The target is an antibiotic biosynthesis monooxygenase from Devosia sp., and the binder is a helical miniprotein of 78 residues.

Target sequence: MKYVIGWLRMKPGRRDDLLARIRPFAAASREEEGVIFFEVNPSDAEADVVTFVECYESEAVHQRHLATPEHDVLLADIALMGIGGRFHHIYPERTDTHDLAF

Starting binder: MSRKLTEEEKMEIFERFVKIVMEVYRRNNNVTDFTLEDVKKNPEAIEFLFKLIKLFLYVQGLDDNVDEMIEFFQKQLK

This is the structural model for those sequences.
């Protein structure tokens, strides 16, 4: 299991433009085999920041996702509209999952 | 360093992202043709290409390869 967590800082006024591009990408990513979840949201704290959380069954699944032509197009969108970011590649030794239902 | 990229891998990555830069510039300038020679003559296109490869290596966790990859790209753009 691999997590990717981070943020992207966008050029002023470009956050909604990136979100409009990345939301369909995230939806398609969730349909890929072995992609557990892919969520992208505006930052509550910073107006020009997009946050993301991704989870893959394995490193091999993440590498397959990164190799798609659609991911290349997303990188181009980020390079056009973004100014920086930070990504954490997280390889948990253990993951305990608890579902809450009322 | 996680792993070294081979010369073949570097060339494949160069061609992959130059193609994307050419497609972006064709679309944005409303032209039917924008070639590698046009990229070489356009400092903004070269800067965009370098941002794109840095981002690619960054999301791969291969960012310790950035300097080597930029040198390789510069050689191809002569």
């Amino acid at each position: 299991m691999k997590y990717v967590i981070g943020w992207l800082r966008m050029k002023p006024g470009r956050r909604d433009d990136l979100l409009a591009r990345i939301r369909p990408f995230a939806a398609a990513s969730r349909e890929e085999e072995g992609v557990i979840f892919f969520e992208v949201n505006p930052s509550d704290a910073e107006a020009d920041v997009v946050t993301f959380v991704e989870c893959y069954e394995s490193e091999a699944v993440h590498q397959r996702h990164l190799a798609t032509p659609e991911h290349d197009v997303l990188l181009a969108d980020i390079a056009l509209m973004g100014i920086g970011g930070r990504f954490h590649h997280i390889y948990p030794e253990r993951t305990d999952t608890h579902d809450l239902a009322f | 360093m996680s792993r070294k990229l081979t010369e073949e891998e570097k060339m494949e990555i160069f061609e992959r992202f130059v193609k994307i830069v050419m497609e972006v510039y064709r679309r944005n300038n409303n032209v039917t043709d924008f070639t590698l020679e046009d990229v070489k003559k356009n400092p903004e296109a070269i800067e965009f290409l370098f941002k794109l490869i840095k981002l690619f290596l960054y999301v791969q966790g291969l960012d310790d390869n950035v300097d080597e990859m930029i040198e390789f790209f510069q050689k191809q753009l002569k």

The binder rests on the target through its first and third helices. From the first, Arg16 forms a salt bridge with target Asp72 and a hydrogen bond to the backbone of target Leu66, with Phe17 and Ile20 packed nearby. The third lays Phe48, Leu52, Leu55 and Phe56 along the target helix bearing Leu75, Ala76, Ile78, Ala79 and Leu80. Farther along, binder Tyr58 and Val59 reach the target strand carrying Phe87 and His89.

All structures and effects on binding here are computed, and none has been tested experimentally. Each step is compared with the working design, the best one so far.

Step 1 introduces V59L+G61N, and the predicted verdict is destabilizing for binding. Binder Val59 touches target Leu75 and Phe87 and makes a backbone hydrogen bond to His89, whereas leucine keeps only Phe87. Asn61 settles against target His89, but binder Arg16 loses its bond to Leu66. The lost hydrogen bonds may outweigh the new packing.

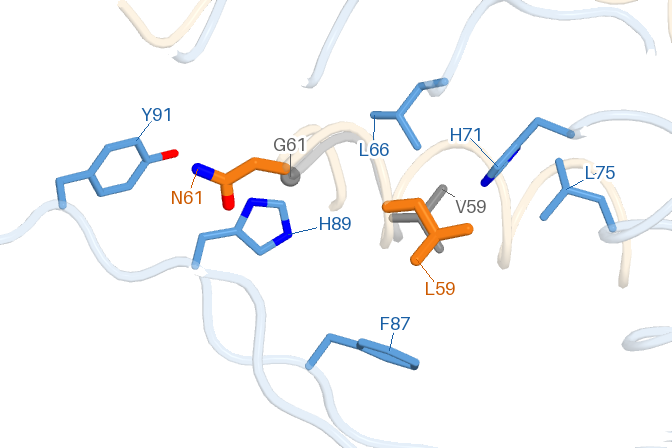
V59L+G61N near target Leu75, Phe87 and His89, with old side chains in gray, new ones in orange and target residues in blue. Each close-up shows one of several predicted models, with close polar atoms joined by dashes; some don't hold up in repeat predictions, and the text doesn't count them.

Step 2 tries R16F+F56M+V59E, which is estimated to diminish binding sharply. No reliable pose emerges, so the new contacts are unknown. Phenylalanine cannot replace the salt bridge to target Asp72, and glutamate brings a charge to a site beside target Leu75 and Phe87. Either could be costly.

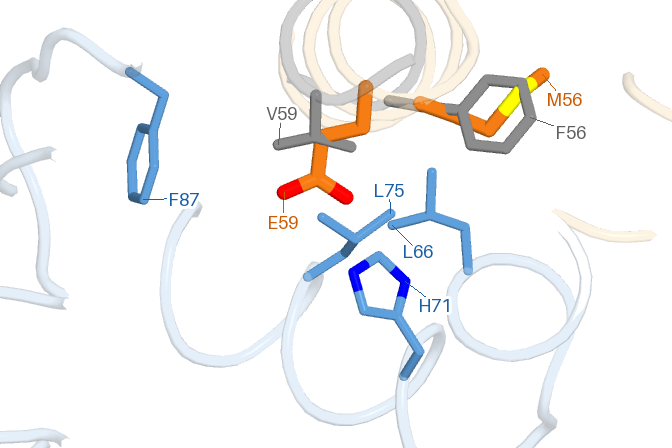
V59E and F56M near target Leu66, His71, Leu75 and Phe87.

With R16S+L55Y in place at step 3, predicted binding falls steeply, again without a dependable pose. Serine is short and uncharged, a poor stand-in for arginine, and tyrosine may be too large for the spot where binder Leu55 meets target Leu75 and Ile78.

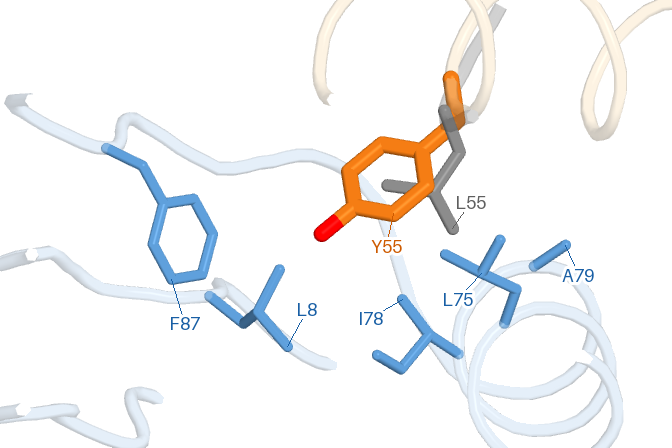
L55Y near target Leu75, Ile78, Ala79 and Phe87.

Step 4 makes the single substitution Y58A, and the modeled interaction benefits. The tyrosine lies across target Gly85, Arg86 and Phe87 with two hydrogen bonds to their backbone. Alanine keeps only the packing on Phe87, while binder Leu52 picks up target Ala79. A smaller side chain may let the helix seat more comfortably, even at the cost of contacts. Y58A enters the working design.

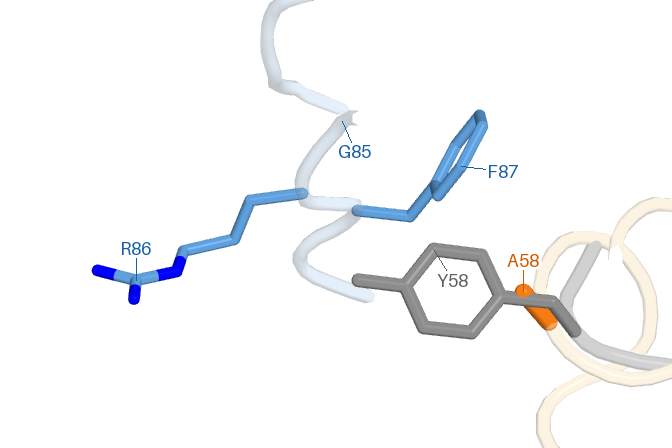
Y58A beside target Gly85, Arg86 and Phe87.

For D63S+Q74R, step 5, the computed verdict is stabilizing for binding. Both positions lie on the binder's fourth helix and have no lasting contact with the target before or after. However, binder Ala58 and Gly61 gain backbone hydrogen bonds to target His89, which suggests an indirect effect. Both substitutions are kept.

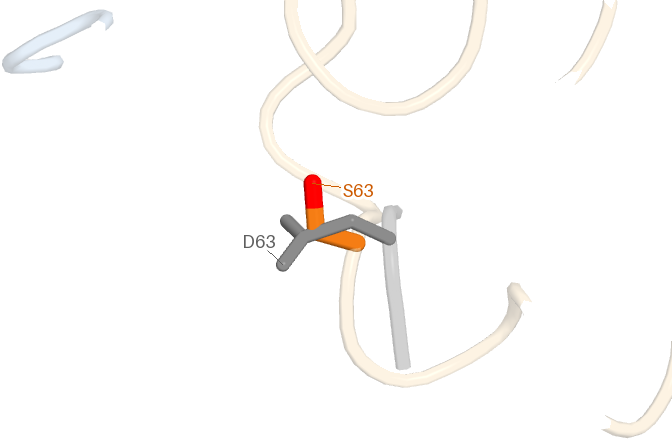
D63S, with no target residue near enough to draw.

In step 6, K51M+A58I+G61S is estimated to weaken binding greatly. Met51 removes a positive charge near target Lys11 and packs on Ala79, and Ser61 hydrogen-bonds to target His89. Ile58, though, loses alanine's packing on target Phe87 and its backbone bond to His89, and binder Leu55 also leaves Phe87. Crowding at position 58 is a plausible cause, but it is not isolated.

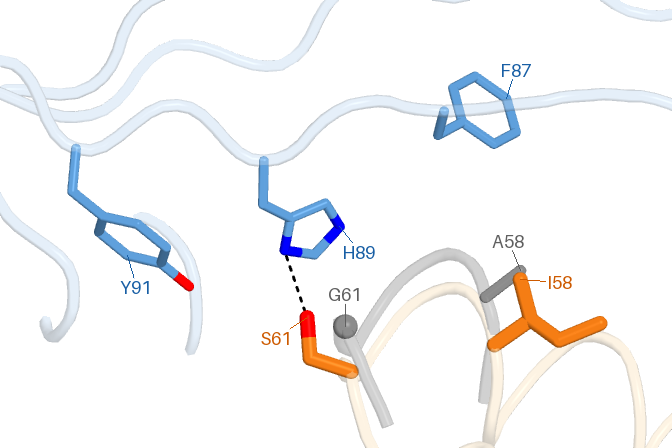
A58I and G61S near target Phe87, His89 and Tyr91.

With V39I at step 7, predicted binding stays about level. This position on the binder's second helix has no regular target contact with either side chain, and the working design keeps valine.

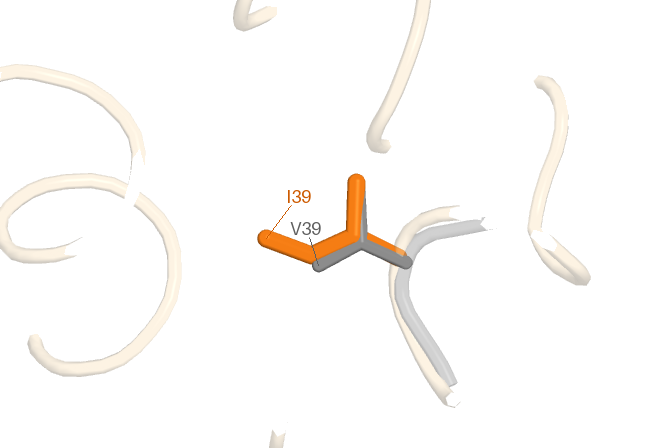
V39I, with no target residue within drawing range.

Step 8 brings N28K+F48L+G61A, and the modeled interaction improves. Binder Leu48 gives up the phenylalanine's contact with target Ala76 but holds Ala79 and Leu80. Ala61 retains the backbone bond to target His89 and adds a methyl group that packs against it, while Lys28 makes no lasting contact. The snugger loop may help, though credit cannot be divided. All three are carried forward.

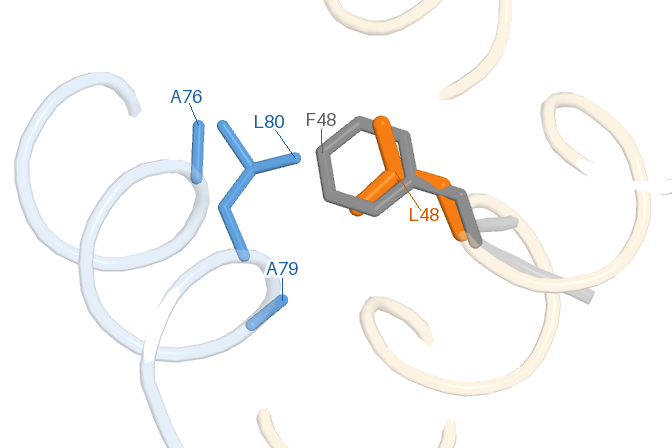
F48L facing target Ala76, Ala79 and Leu80.

Step 9 is R16K+A58F, predicted to be destabilizing for binding. Lysine preserves the salt bridge with target Asp72 but not the bond to the Leu66 backbone. Phe58 spreads over target Gly85, Arg86 and Phe87, as tyrosine did, while binder positions 58 and 59 lose their backbone bonds to His89, and Leu55 and Val59 leave Phe87. The ring seems to displace its neighbors from the strand.

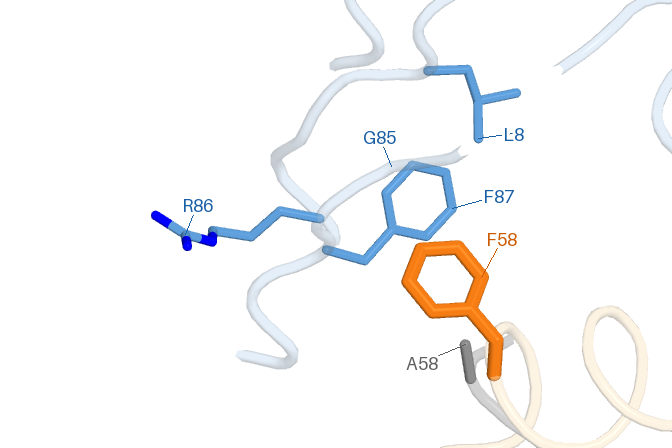
A58F beside target Gly85, Arg86 and Phe87.

At step 10, I20F+L55V+A61N is estimated to diminish binding. Phe20 extends from target Asp72 to Val73 and Ala76, and Asn61 adds a hydrogen bond to target Tyr91. The shorter Val55 no longer reaches target Phe87, however, and binder Val59 loses its backbone bond to His89. Gains at the edges apparently fail to repay losses at the center.

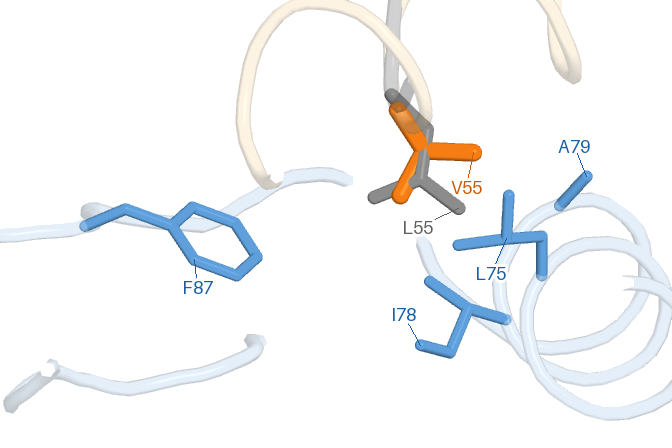
L55V among target Leu75, Ile78, Ala79 and Phe87.

With F17L+K51L+A58V in step 11, computed binding holds roughly steady. Leu17 drops the contact with target Leu75, and Leu51 sheds the charge near target Lys11 but only grazes Ala79. Val58 keeps both of alanine's contacts, so a little extra bulk seems tolerable there, although binder Leu55 slips off target Phe87. None is adopted.

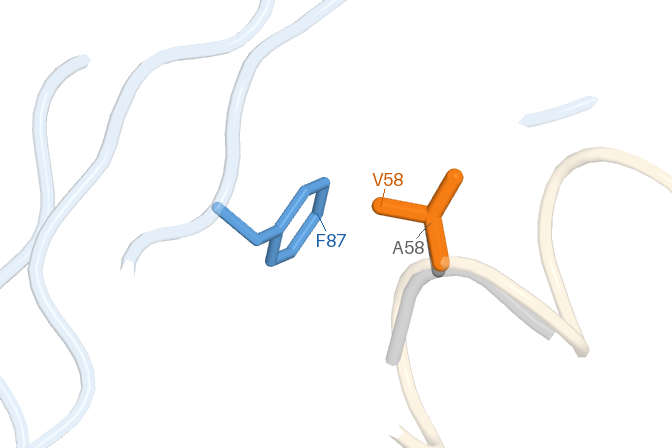
A58V next to target Phe87.

Step 12 tests R16E+K51A, and the modeled interaction suffers badly, leaving no trustworthy pose. Glutamate would set a negative charge against target Asp72, turning attraction into repulsion. Ala51 removes the like charge near target Lys11, but any benefit is hidden.

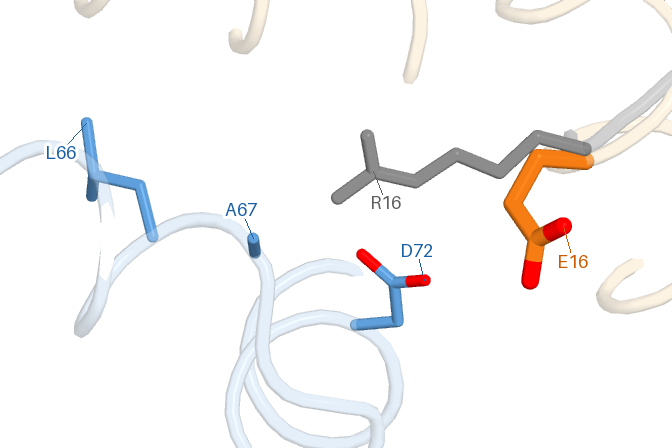
R16E overlaid on the working design's pose, near target Leu66, Ala67 and Asp72.

For R16A+V59A, step 13, the prediction is strongly destabilizing for binding. Ala16 loses its hold on target Asp72 and Leu66. Ala59 merely brushes target Leu66, Phe87 and His89, where valine packed and hydrogen-bonded. The binder shifts position, as might follow from loosening two anchors at once.

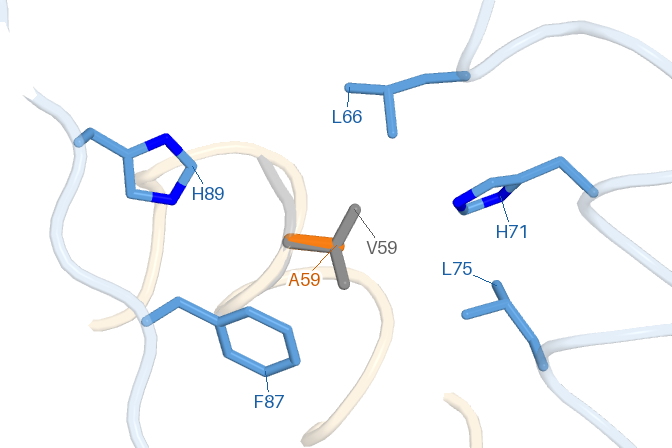
V59A near target Leu66, Leu75, Phe87 and His89.

In step 14, F17Q+V24A+L55A is estimated to reduce binding. Gln17 leaves target Leu75, Ala24 leaves Leu80, and Ala55 only skims Leu75 where leucine also covered Ile78 and Phe87. Binder Val59 loses its backbone bond to target His89 too. The hydrophobic patch is probably left underfilled.

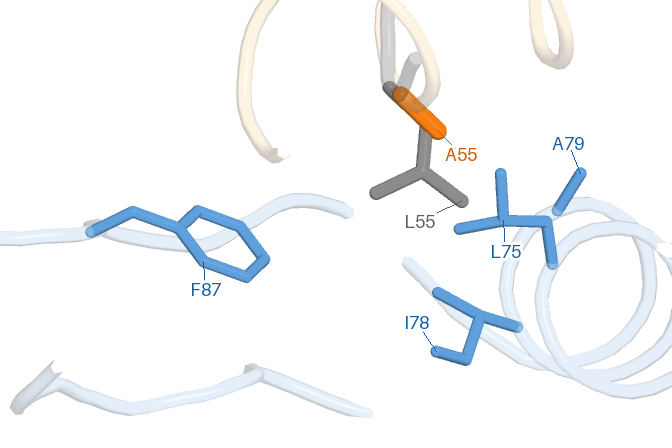
L55A facing target Leu75, Ile78, Ala79 and Phe87.

With I20R+L52F at step 15, predicted binding drops sharply. Arg20 touches target Ala76 in place of Asp72 and forms no salt bridge. Phe52 keeps target Leu75 and trades Ala79 for Ala76. These modest changes do not explain so large a loss, though both side chains may be bulky for the site.

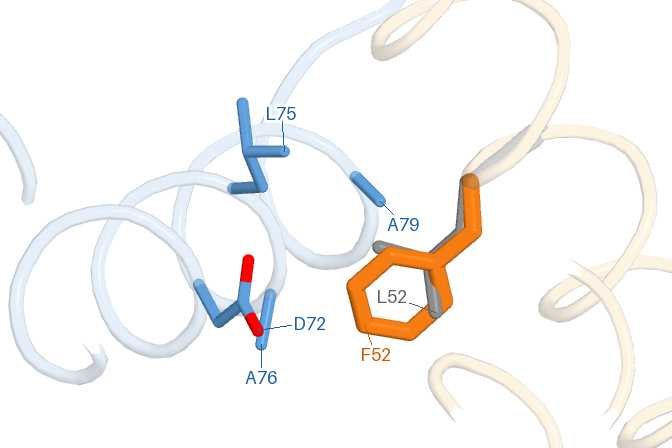
L52F near target Asp72, Leu75, Ala76 and Ala79.

Under I20H+Q60I, step 16, the modeled interaction suffers. His20 adds a hydrogen bond to target Asp72, while Ile60 keeps the packing on target Leu66 but cannot make glutamine's bond to target Gln63. The exchange may be uneven, since burying a polar histidine means stripping away its water.

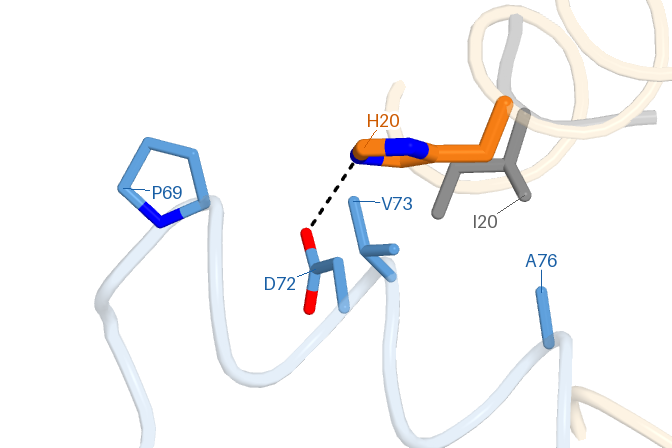
I20H near target Pro69, Asp72, Val73 and Ala76.

Step 17, E12A, is computed to be essentially neutral for binding. Neither residue at this first-helix position engages the target consistently, and the working design keeps glutamate.

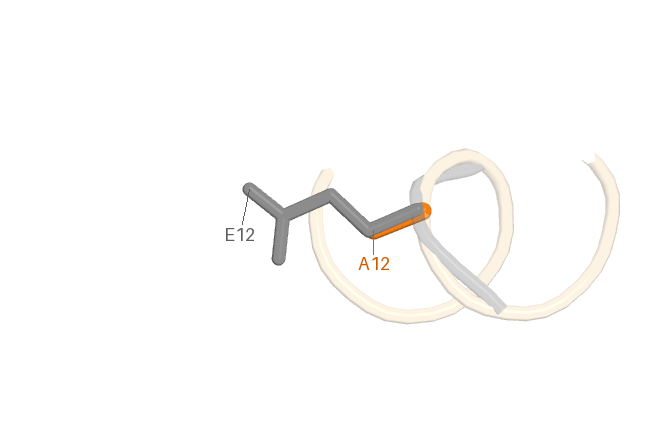
E12A, with no target residue close enough to show.

In step 18, F17M+I53V is estimated to boost binding. Met17 only grazes target Leu75, on which phenylalanine packed, and position 53 has no steady target contact either way. Binder Ile20 gains target Ala76, perhaps because the helices settle differently, but the contacts offer only a partial explanation. Both substitutions are kept.

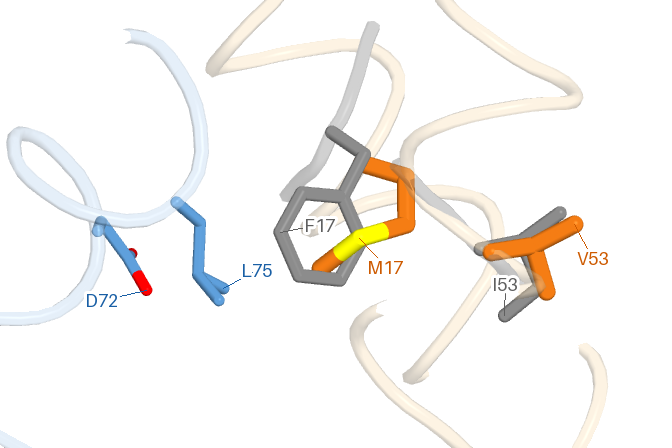
F17M and I53V, with target Asp72 and Leu75.

The best design overall carries F17M+N28K+F48L+I53V+Y58A+G61A+D63S+Q74R. Its interface is modeled with confidence, and it is predicted to bind far better than the starting design.

Final binder: MSRKLTEEEKMEIFERMVKIVMEVYRRKNNVTDFTLEDVKKNPEAIELLFKLVKLFLAVQALSDNVDEMIEFFRKQLK

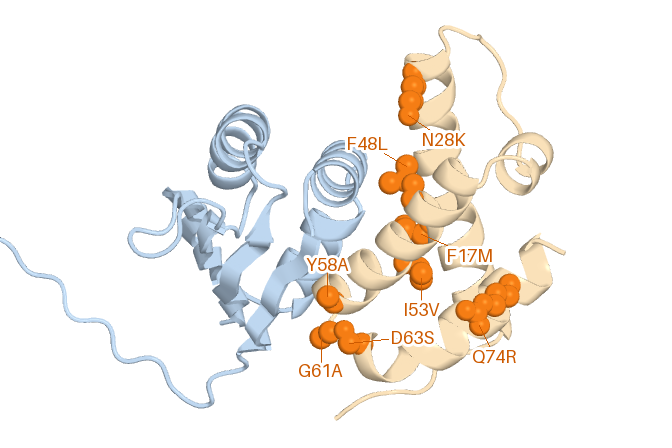
The final complex, with the target in pale blue, the binder in pale orange and side chains that differ from the start as orange spheres.

For this target, the predictions favor arginine at binder position 16, where it holds both target Asp72 and the Leu66 backbone. Every variant replacing it fares worse, though each carries other substitutions too. They also favor medium-sized aliphatic side chains, binder Ile20, Val24, Leu48, Leu52 and Leu55, along the target helix from Asp72 to Leu80, with Leu55 reaching across to Phe87.

At the target's strand, the favored arrangement is a small residue at binder position 58, valine at 59 and alanine at 61, all making backbone hydrogen bonds to target His89, with binder Gln60 bonding to target Gln63. The modeled results argue against aromatic rings at 52, 55 or 58, shrinking Leu55 or Val59, and acidic residues at 16 or 59, although only the preference for alanine over tyrosine at 58 is tested alone. Extra contacts appear to be a poor bargain when they cost the packing on target Phe87 or the backbone bonds to His89.